# Side-chain changes in a minibinder against an actinomycete NUDIX protein

The site on this NUDIX domain-containing protein from Actinomycetes posed a problem of mixed chemistry. Acidic side chains lay among arginines and leucines, so a binder had to accommodate both signs of charge as well as nonpolar surface. All structures and binding effects here were computed rather than measured, and may be mistaken.

Target sequence: MPWTVGERFVDSDLAVPLHAVSVTGVVFKDDGRLLVIKRADDGTWVPPGGLLETDEAVERGVVREVFEETGVTVRPVRLTGVYKNISLRTISIAFLCRAETGEPSVSDEAVDVRWMTPKEADAVLPPLRALRVRDALDPNGPFVRSY

Starting 89-residue helical minibinder: MSRAELKERVRKAFKKFIRAIRRFYAENGRLPTREEAVELAREAFAEVDPVTFGRVLRQLLEQLEILHRAFDEAKDPDESDEIMDDLGN

Predicted starting complex, target first:
């Protein structure tokens, strides 16, 4: 790596413009159901996703995170949204994905992994995660949202 | 251990740390203090050699500081929950 994580502490009072980047896979199978995980840490339902590596292409990160959390191999189809949390300095990039191989399996990060209809997912996902799913299904996308 | 294997271990340990922070919040209704976060990090990085852990610890604590400031700026508990929802996601 050109530089190592944690080598020099950035004083946040100086407002260095660095962001954490994460990815989200909005994964559908042929019958229209969405892949979701129940997080081990707080029990919330979310689409699979996580932090992007600094030396990793965005679509590669989507495929990797979905596989690590669910055991499902996916193909990214298209960008569906970019979401910025201003105060946390995070940018999340969401992709619509098609499931290709593998069966849902639990992991250290996911105590449950399910295929849900969009209606079922909307009922259990936190509002900002449900929005990412609705955005992925909206033909007027992709969307850029800040909050 | 190869460089790729070390990178993978560090990445997994970092994910465990973020998960530990989220769990702490869910269980306690507050963010961990710096001292509490160091212990969570030590546990998350238990399978990473101490030299590598030492190199990344500063960034882990910087992430915690950003999180604390985001919480200080939150207007109400709903905004705090949104911040936690985005952590590492």
């Amino acid at each position: 790596m050109p530089w190592t994580v944690g080598e020099r502490f950035v004083d946040s009072d100086l407002a260095v413009p660095l962001h954490a980047v994460s990815v989200t896979g909005v994964v559908f199978k042929d019958d229209g159901r969405l892949l979701v995980i129940k997080r081990a840490d707080d029990g919330t339902w979310v689409p699979p996703g996580g932090l992007l590596e600094t030396d990793e292409a965005v679509e590669r990160g989507v495929v990797r995170e979905v596989f690590e959390e669910t055991g499902v191999t996916v193909r990214p189809v298209r960008l569906t949204g970019v979401y910025k949390n201003i105060s946390l300095r995070t940018i999340s990039i969401a992709f619509l994905c098609r499931a290709e191989t593998g069966e849902p399996s639990v992991s250290d990060e996911a105590v449950d992994v399910r295929w849900m209809t969009p209606k079922e997912a909307d009922a259990v996902l936190p509002p900002l995660r449900a929005l990412r799913v609705r955005d992925a299904l909206d033909p007027n996308g992709p969307f850029v949202r800040s909050y | 251990m190869s460089r790729a294997e070390l990178k993978e271990r560090v990445r997994k340990a970092f994910k465990k740390f973020i998960r530990a922070i989220r769990r702490f919040y869910a269980e306690n209704g507050r963010l961990p203090t710096r001292e509490e976060a160091v212990e969570l990090a030590r546990e998350a990085f238990a399978e990473v050699d101490p030299v590598t852990f030492g190199r990344v610890l500063r960034q882990l604590l910087e992430q915690l500081e950003i999180l604390h400031r985001a919480f200080d700026e939150a207007k109400d508990p709903d905004e705090s929950d949104e911040i936690m929802d985005d952590l590492g996601n």

Each variant was made from, and compared with, the best design so far, called the baseline. All mutations were in the binder.

## 1. Asp85Asn and Leu87Phe

Asp85Asn with Leu87Phe gave a better predicted binder, which became the baseline. In the binder's terminal loop, Phe87 packed against target Leu88, which leucine had only grazed. On helix 4, Asn85 kept a backbone hydrogen bond to target Arg129 but lost contact with target Pro126. Fuller nonpolar packing may have helped, but the pose also shifted and neither mutation was tested alone.

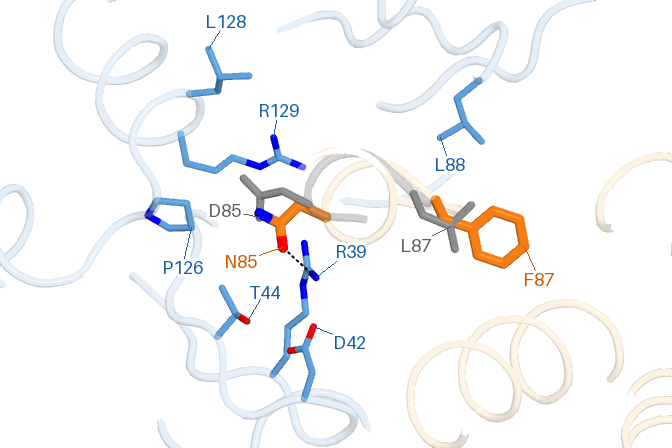
Asp85Asn and Leu87Phe near target Leu88, Pro126 and Arg129, with old side chains gray, new ones orange and target residues blue. Throughout, dashed lines are the polar contacts of just the one model drawn; the text follows the consensus of the predictions, so the two can differ.

## 2. Phe87Tyr

Phe87Tyr was predicted to be harmless, and the baseline stood. Either ring rested on target Leu88, and the added hydroxyl found no partner on the target.

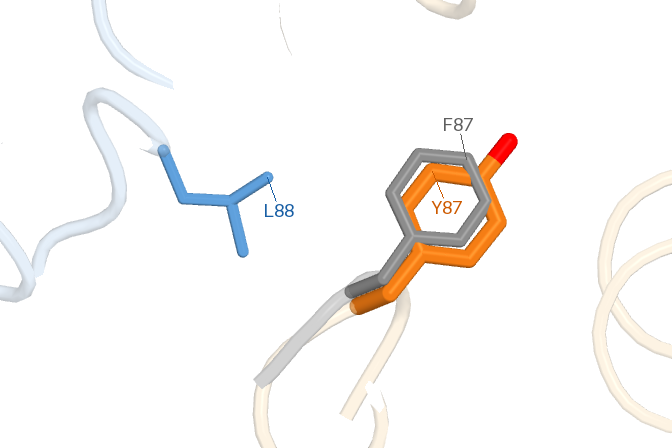
Phe87Tyr beside target Leu88.

## 3. Asp86Gln and Phe87Trp

Computed binding went down with Asp86Gln and Phe87Trp, and both were dropped. On helix 4, Asp86 had formed salt bridges with target Arg129 and Arg132 and hydrogen bonds with target Asn85 and Tyr147. Glutamine only hydrogen-bonded to that Arg132 and touched target Leu128. Trp87 still met target Leu88, so the lost charge network was the likelier cause, although it was not isolated.

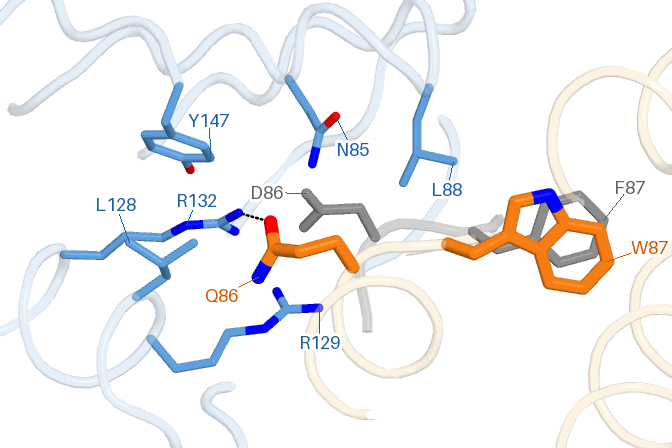
Asp86Gln and Phe87Trp with target Asn85, Leu88, Arg129, Arg132 and Tyr147.

## 4. Leu67His

Leu67His scored far below the baseline and was rejected. Leu67, on helix 3, had only brushed target Leu88, yet with histidine the complex could not be modelled reliably. That light contact hardly explained the loss; a polar ring may have disturbed the binder's own packing.

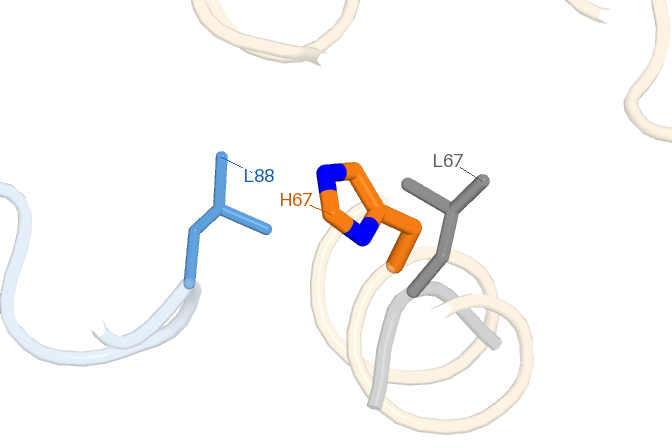
Leu67His near target Leu88.

## 5. Phe14Arg

Phe14Arg was predicted to stabilize the complex and was carried forward. This helix 1 position exchanged packing on target Leu51 for a salt bridge with target Glu53, taking over that pairing from binder Arg11. Binder Ile66 and Leu67 also gained packing on target Arg89 and Leu88, respectively. A cation appeared to suit this acidic region better than a ring.

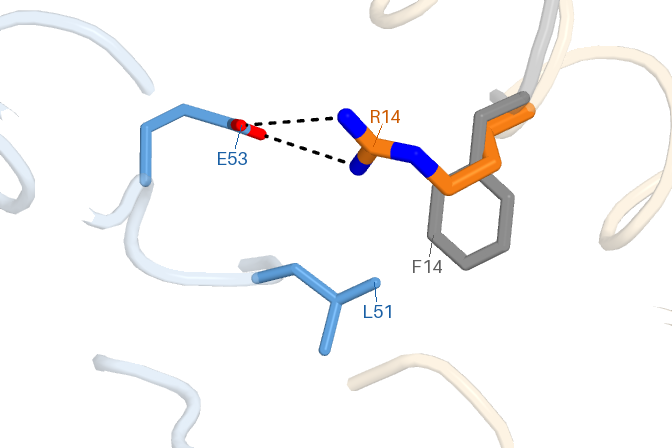
Phe14Arg with target Leu51 and Glu53.

## 6. Arg14Phe and Asn85Arg

Arg14Phe with Asn85Arg was a poorer predicted binder and was not kept. Phe14 returned to target Leu51, leaving target Glu53 to binder Arg11. Arg85 kept the backbone bond to target Arg129 and added contact with target Pro126. Undoing the previous gain could have accounted for the decline by itself.

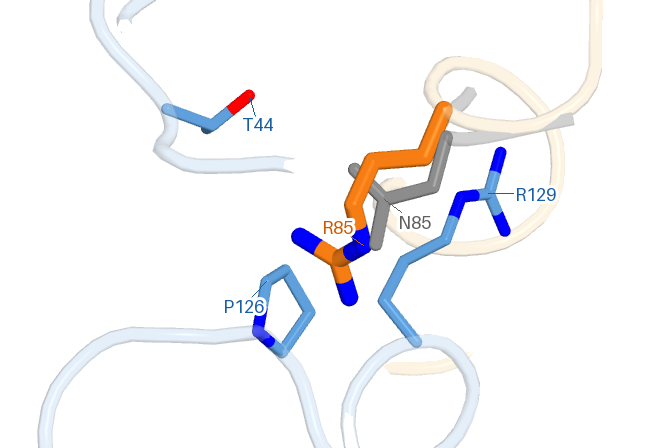
Asn85Arg near target Thr44, Pro126 and Arg129.

## 7. Ala70Val

Ala70Val was predicted to be very harmful and was discarded. Alanine, on helix 3, had sat against target Ser87. Valine also reached target Leu88, but binder Leu67 and Phe87 lost their packing on that leucine. The branched side chain probably crowded a close fit.

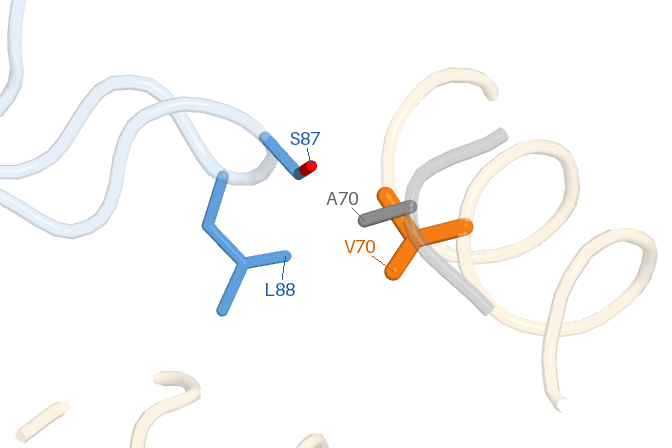
Ala70Val against target Ser87 and Leu88.

## 8. Ile83Val

Computed binding was essentially unchanged by Ile83Val, which was not adopted. The shorter helix 4 side chain loosened its contact with target Leu88, suggesting that isoleucine's extra carbon contributed little.

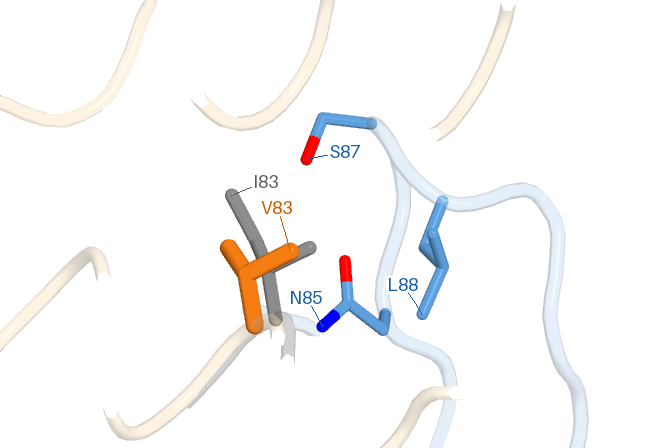
Ile83Val near target Asn85, Ser87 and Leu88.

## 9. Arg22Val

Arg22Val scored level with the baseline, which stayed in place. On helix 1, Arg22 had formed salt bridges with target Asp41 and Asp42 while lying close to target Arg39. Valine simply packed on the aspartates. Relief of repulsion may have offset the lost attraction.

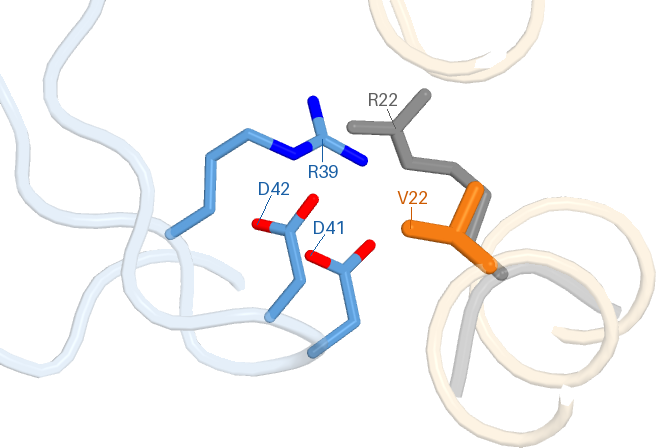
Arg22Val with target Arg39, Asp41 and Asp42.

## 10. Glu47Gly and Ile83Val

Together, Glu47Gly and Ile83Val were predicted to be harmless, and neither was retained. Loop position 47 had no lasting target contact with either residue. This time Val83 packed on target Leu88 as isoleucine had.

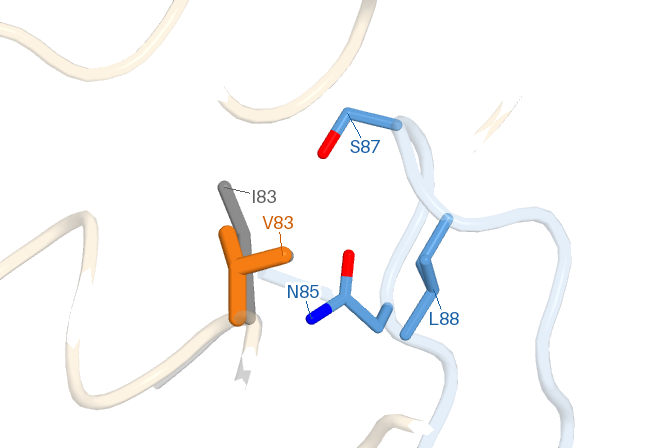
Ile83Val beside target Asn85, Ser87 and Leu88.

## 11. Gly54Ser and Asn89Glu

Gly54Ser with Asn89Glu left computed binding about the same, so the baseline held. Position 54, on helix 3, made no persistent target contact. The terminal Asn89 had hydrogen-bonded to target Ser22 and Arg39. Glutamate bonded to target Ser22, Thr24 and Ser92 and paired with target Arg129 and Arg132. The cost of stripping water from a carboxylate may have cancelled these gains.

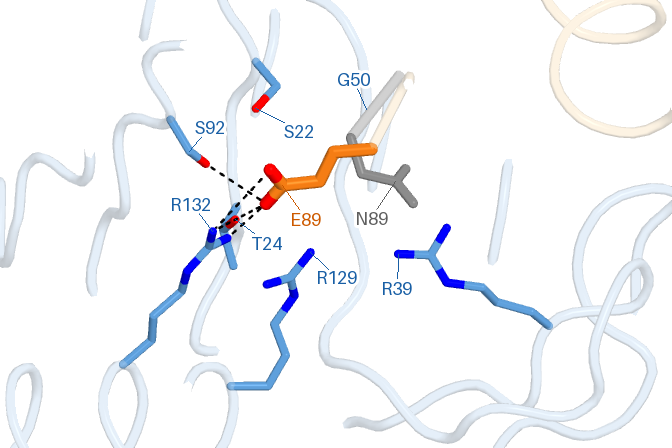
Asn89Glu among target Ser22, Thr24, Arg39, Ser92, Arg129 and Arg132.

## 12. Glu47Gly

Glu47Gly alone was predicted to be neutral and was set aside. As before, this loop position did not engage the target.

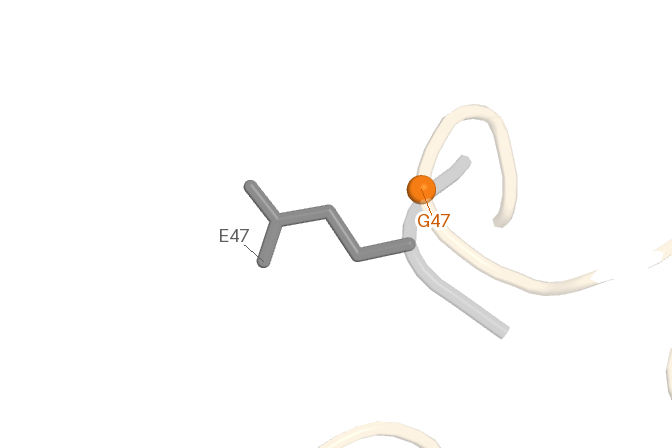
Glu47Gly, with no target residue close enough to draw.

## 13. Arg19His and Glu62Leu

The variant with Arg19His and Glu62Leu scored on a par with the baseline and did not replace it. On helix 1, position 19 traded a salt bridge with target Glu109 for hydrogen bonds to target Arg39 and Asp41. On helix 3, Leu62 packed on target Phe9, whereas glutamate had skimmed target Val10. These exchanges may have balanced out.

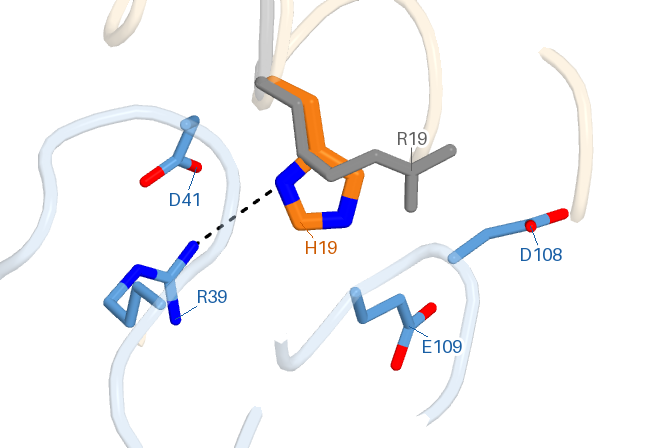
Arg19His near target Arg39, Asp41 and Glu109.

## 14. Glu47Gly and Gln63Met

Computed binding went up with Glu47Gly and Gln63Met, making this the new baseline. Neither position held a steady target contact before or after. However, binder Glu65 and Arg69 gained salt bridges with target Arg8 and Asp11, respectively. Because Glu47Gly alone had been neutral, Met63 was implicated, at least alongside Gly47. It may have acted indirectly by adjusting helix 3, which carries both bridging residues.

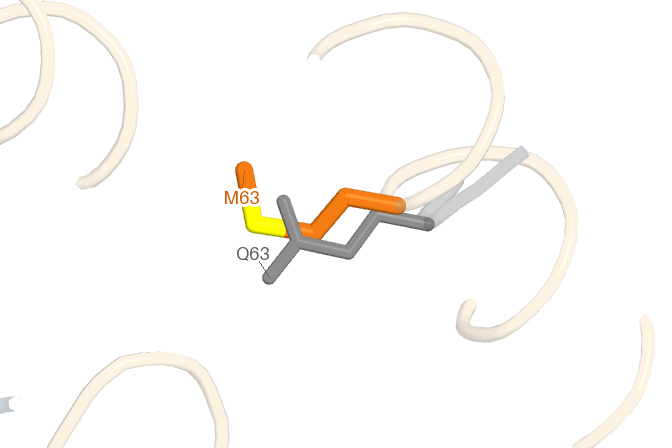
Gln63Met, with no target residue close enough to draw.

## 15. Glu65Gln

Glu65Gln made no appreciable difference to computed binding and was not taken up. The salt bridge with target Arg8 gave way to packing on target Trp3 and a hydrogen bond to target Asp11, apparently an even trade.

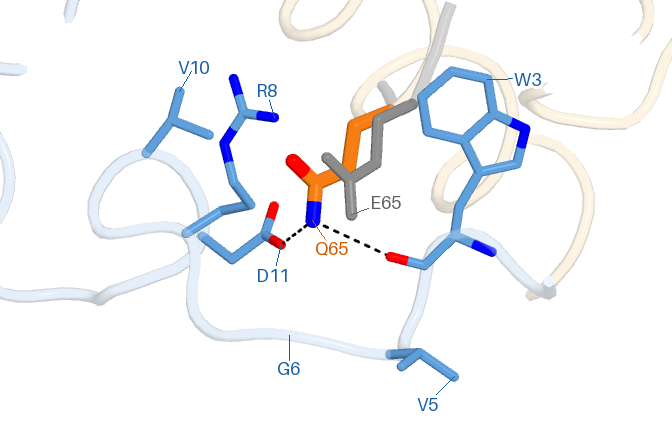
Glu65Gln near target Trp3, Arg8 and Asp11.

## 16. Ile18Met and Arg22Val

Ile18Met with Arg22Val was predicted to destabilize the complex and was rejected. On helix 1, Met18 packed on target Leu51, which isoleucine had scarcely reached. Val22 again gave up the salt bridges with target Asp41 and Asp42. Arg22Val had been neutral on an earlier baseline, so the methionine, the combination or the changed background could have been responsible.

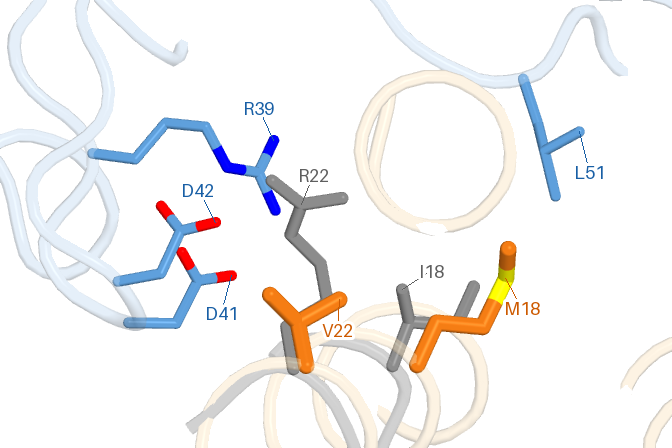
Ile18Met and Arg22Val with target Arg39, Asp41, Asp42 and Leu51.

## 17. Arg14His and Glu82Lys

Arg14His with Glu82Lys was a much poorer predicted binder and was abandoned. The shorter, mostly neutral His14 lost the salt bridge with target Glu53 and made only faint contact with target Leu51. On helix 4, Lys82 lost glutamate's packing on target Leu128. The helix 3 bridges to target Arg8 and Asp11 also disappeared. The cost could not be assigned to either mutation alone.

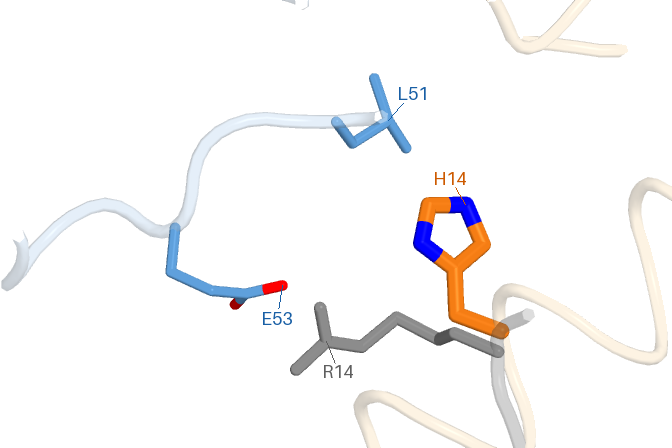
Arg14His with target Leu51 and Glu53.

## 18. Lys15Arg and Arg22Asn

Lys15Arg with Arg22Asn scored below the baseline and was dropped. On helix 1, Arg15 kept salt bridges with target Glu65 and Glu109 and switched from target Glu68 to Glu69. Asn22 hydrogen-bonded to target Arg39 but lost the pairing with target Asp41 and Asp42. That loss may have mattered, though valine had once been tolerated there.

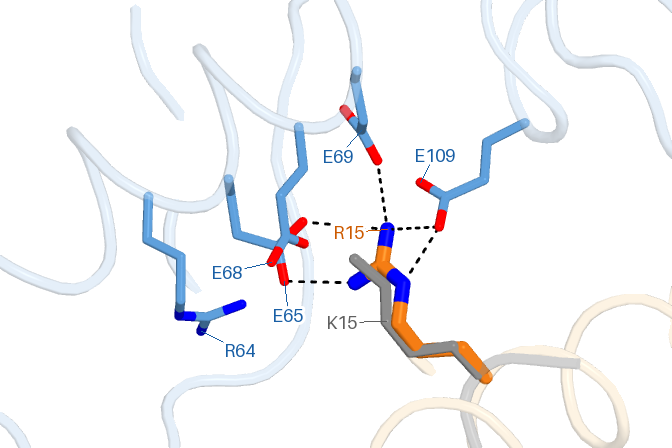
Lys15Arg among target Arg64, Glu65, Glu68, Glu69 and Glu109.

## 19. Arg22Ala and Glu73Leu

Arg22Ala with Glu73Leu was predicted to be harmful, leaving the baseline intact. Ala22 retained only packing on target Asp41, while position 73, on helix 3, remained in marginal contact with target Ser87. Every replacement of Arg22 on this baseline had fared worse, hinting that its salt bridges counted here, but each came with a second mutation.

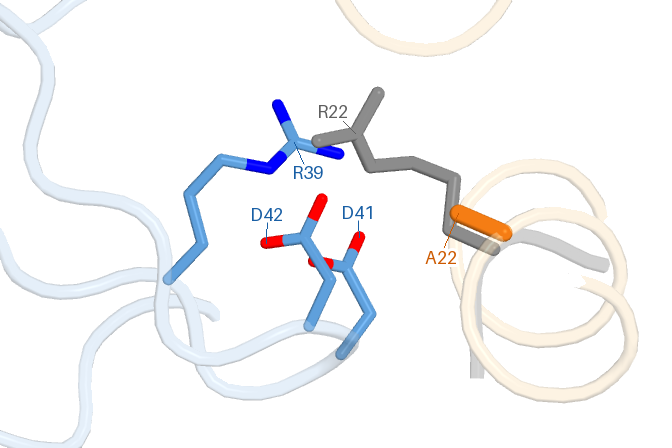
Arg22Ala with target Arg39, Asp41 and Asp42.

## Final design and what the target favors

Variant 14 was the best overall, combining Phe14Arg, Glu47Gly, Gln63Met, Asp85Asn and Leu87Phe. It was a far better predicted binder than the starting design, and its interface was modelled with confidence.

Final sequence: MSRAELKERVRKARKKFIRAIRRFYAENGRLPTREEAVELAREAFAGVDPVTFGRVLRQLLEMLEILHRAFDEAKDPDESDEIMNDFGN

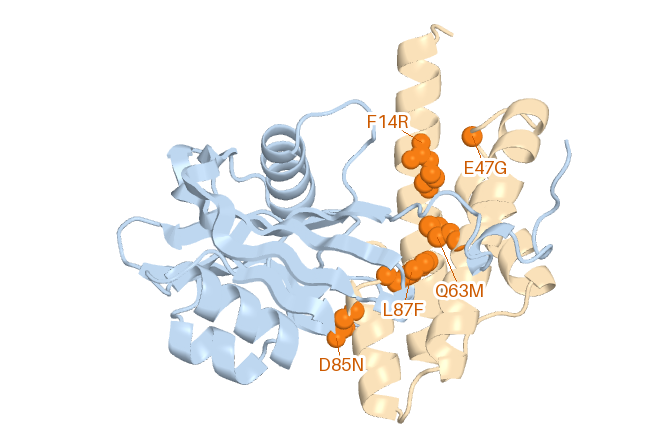
The final complex, with the target pale blue, the binder pale orange and side chains that differ from the start as orange spheres.

The predictions favored a positively charged helix 1 facing the target's acids, particularly Arg14 against target Glu53. Binder Lys7, Arg11, Lys15, Arg19 and Arg22 supplied further salt bridges, although those of Arg19 and Arg22 were not always needed. On helix 4, they favored keeping the acidic Asp86 against target Arg129 and Arg132.

Around target Leu88, the predictions favored nonpolar packing from binder Ile66, Leu67, Ile83 or Val83, and Phe87 or Tyr87, with a small alanine at binder position 70. Met63 appeared to help indirectly.

The clearest changes to avoid were histidine at binder position 67 and valine at 70. Removing the charge at 14 or 86, or reversing it at 82, also accompanied predicted losses, though only in paired mutations. Additional contacts did not by themselves ensure better computed binding.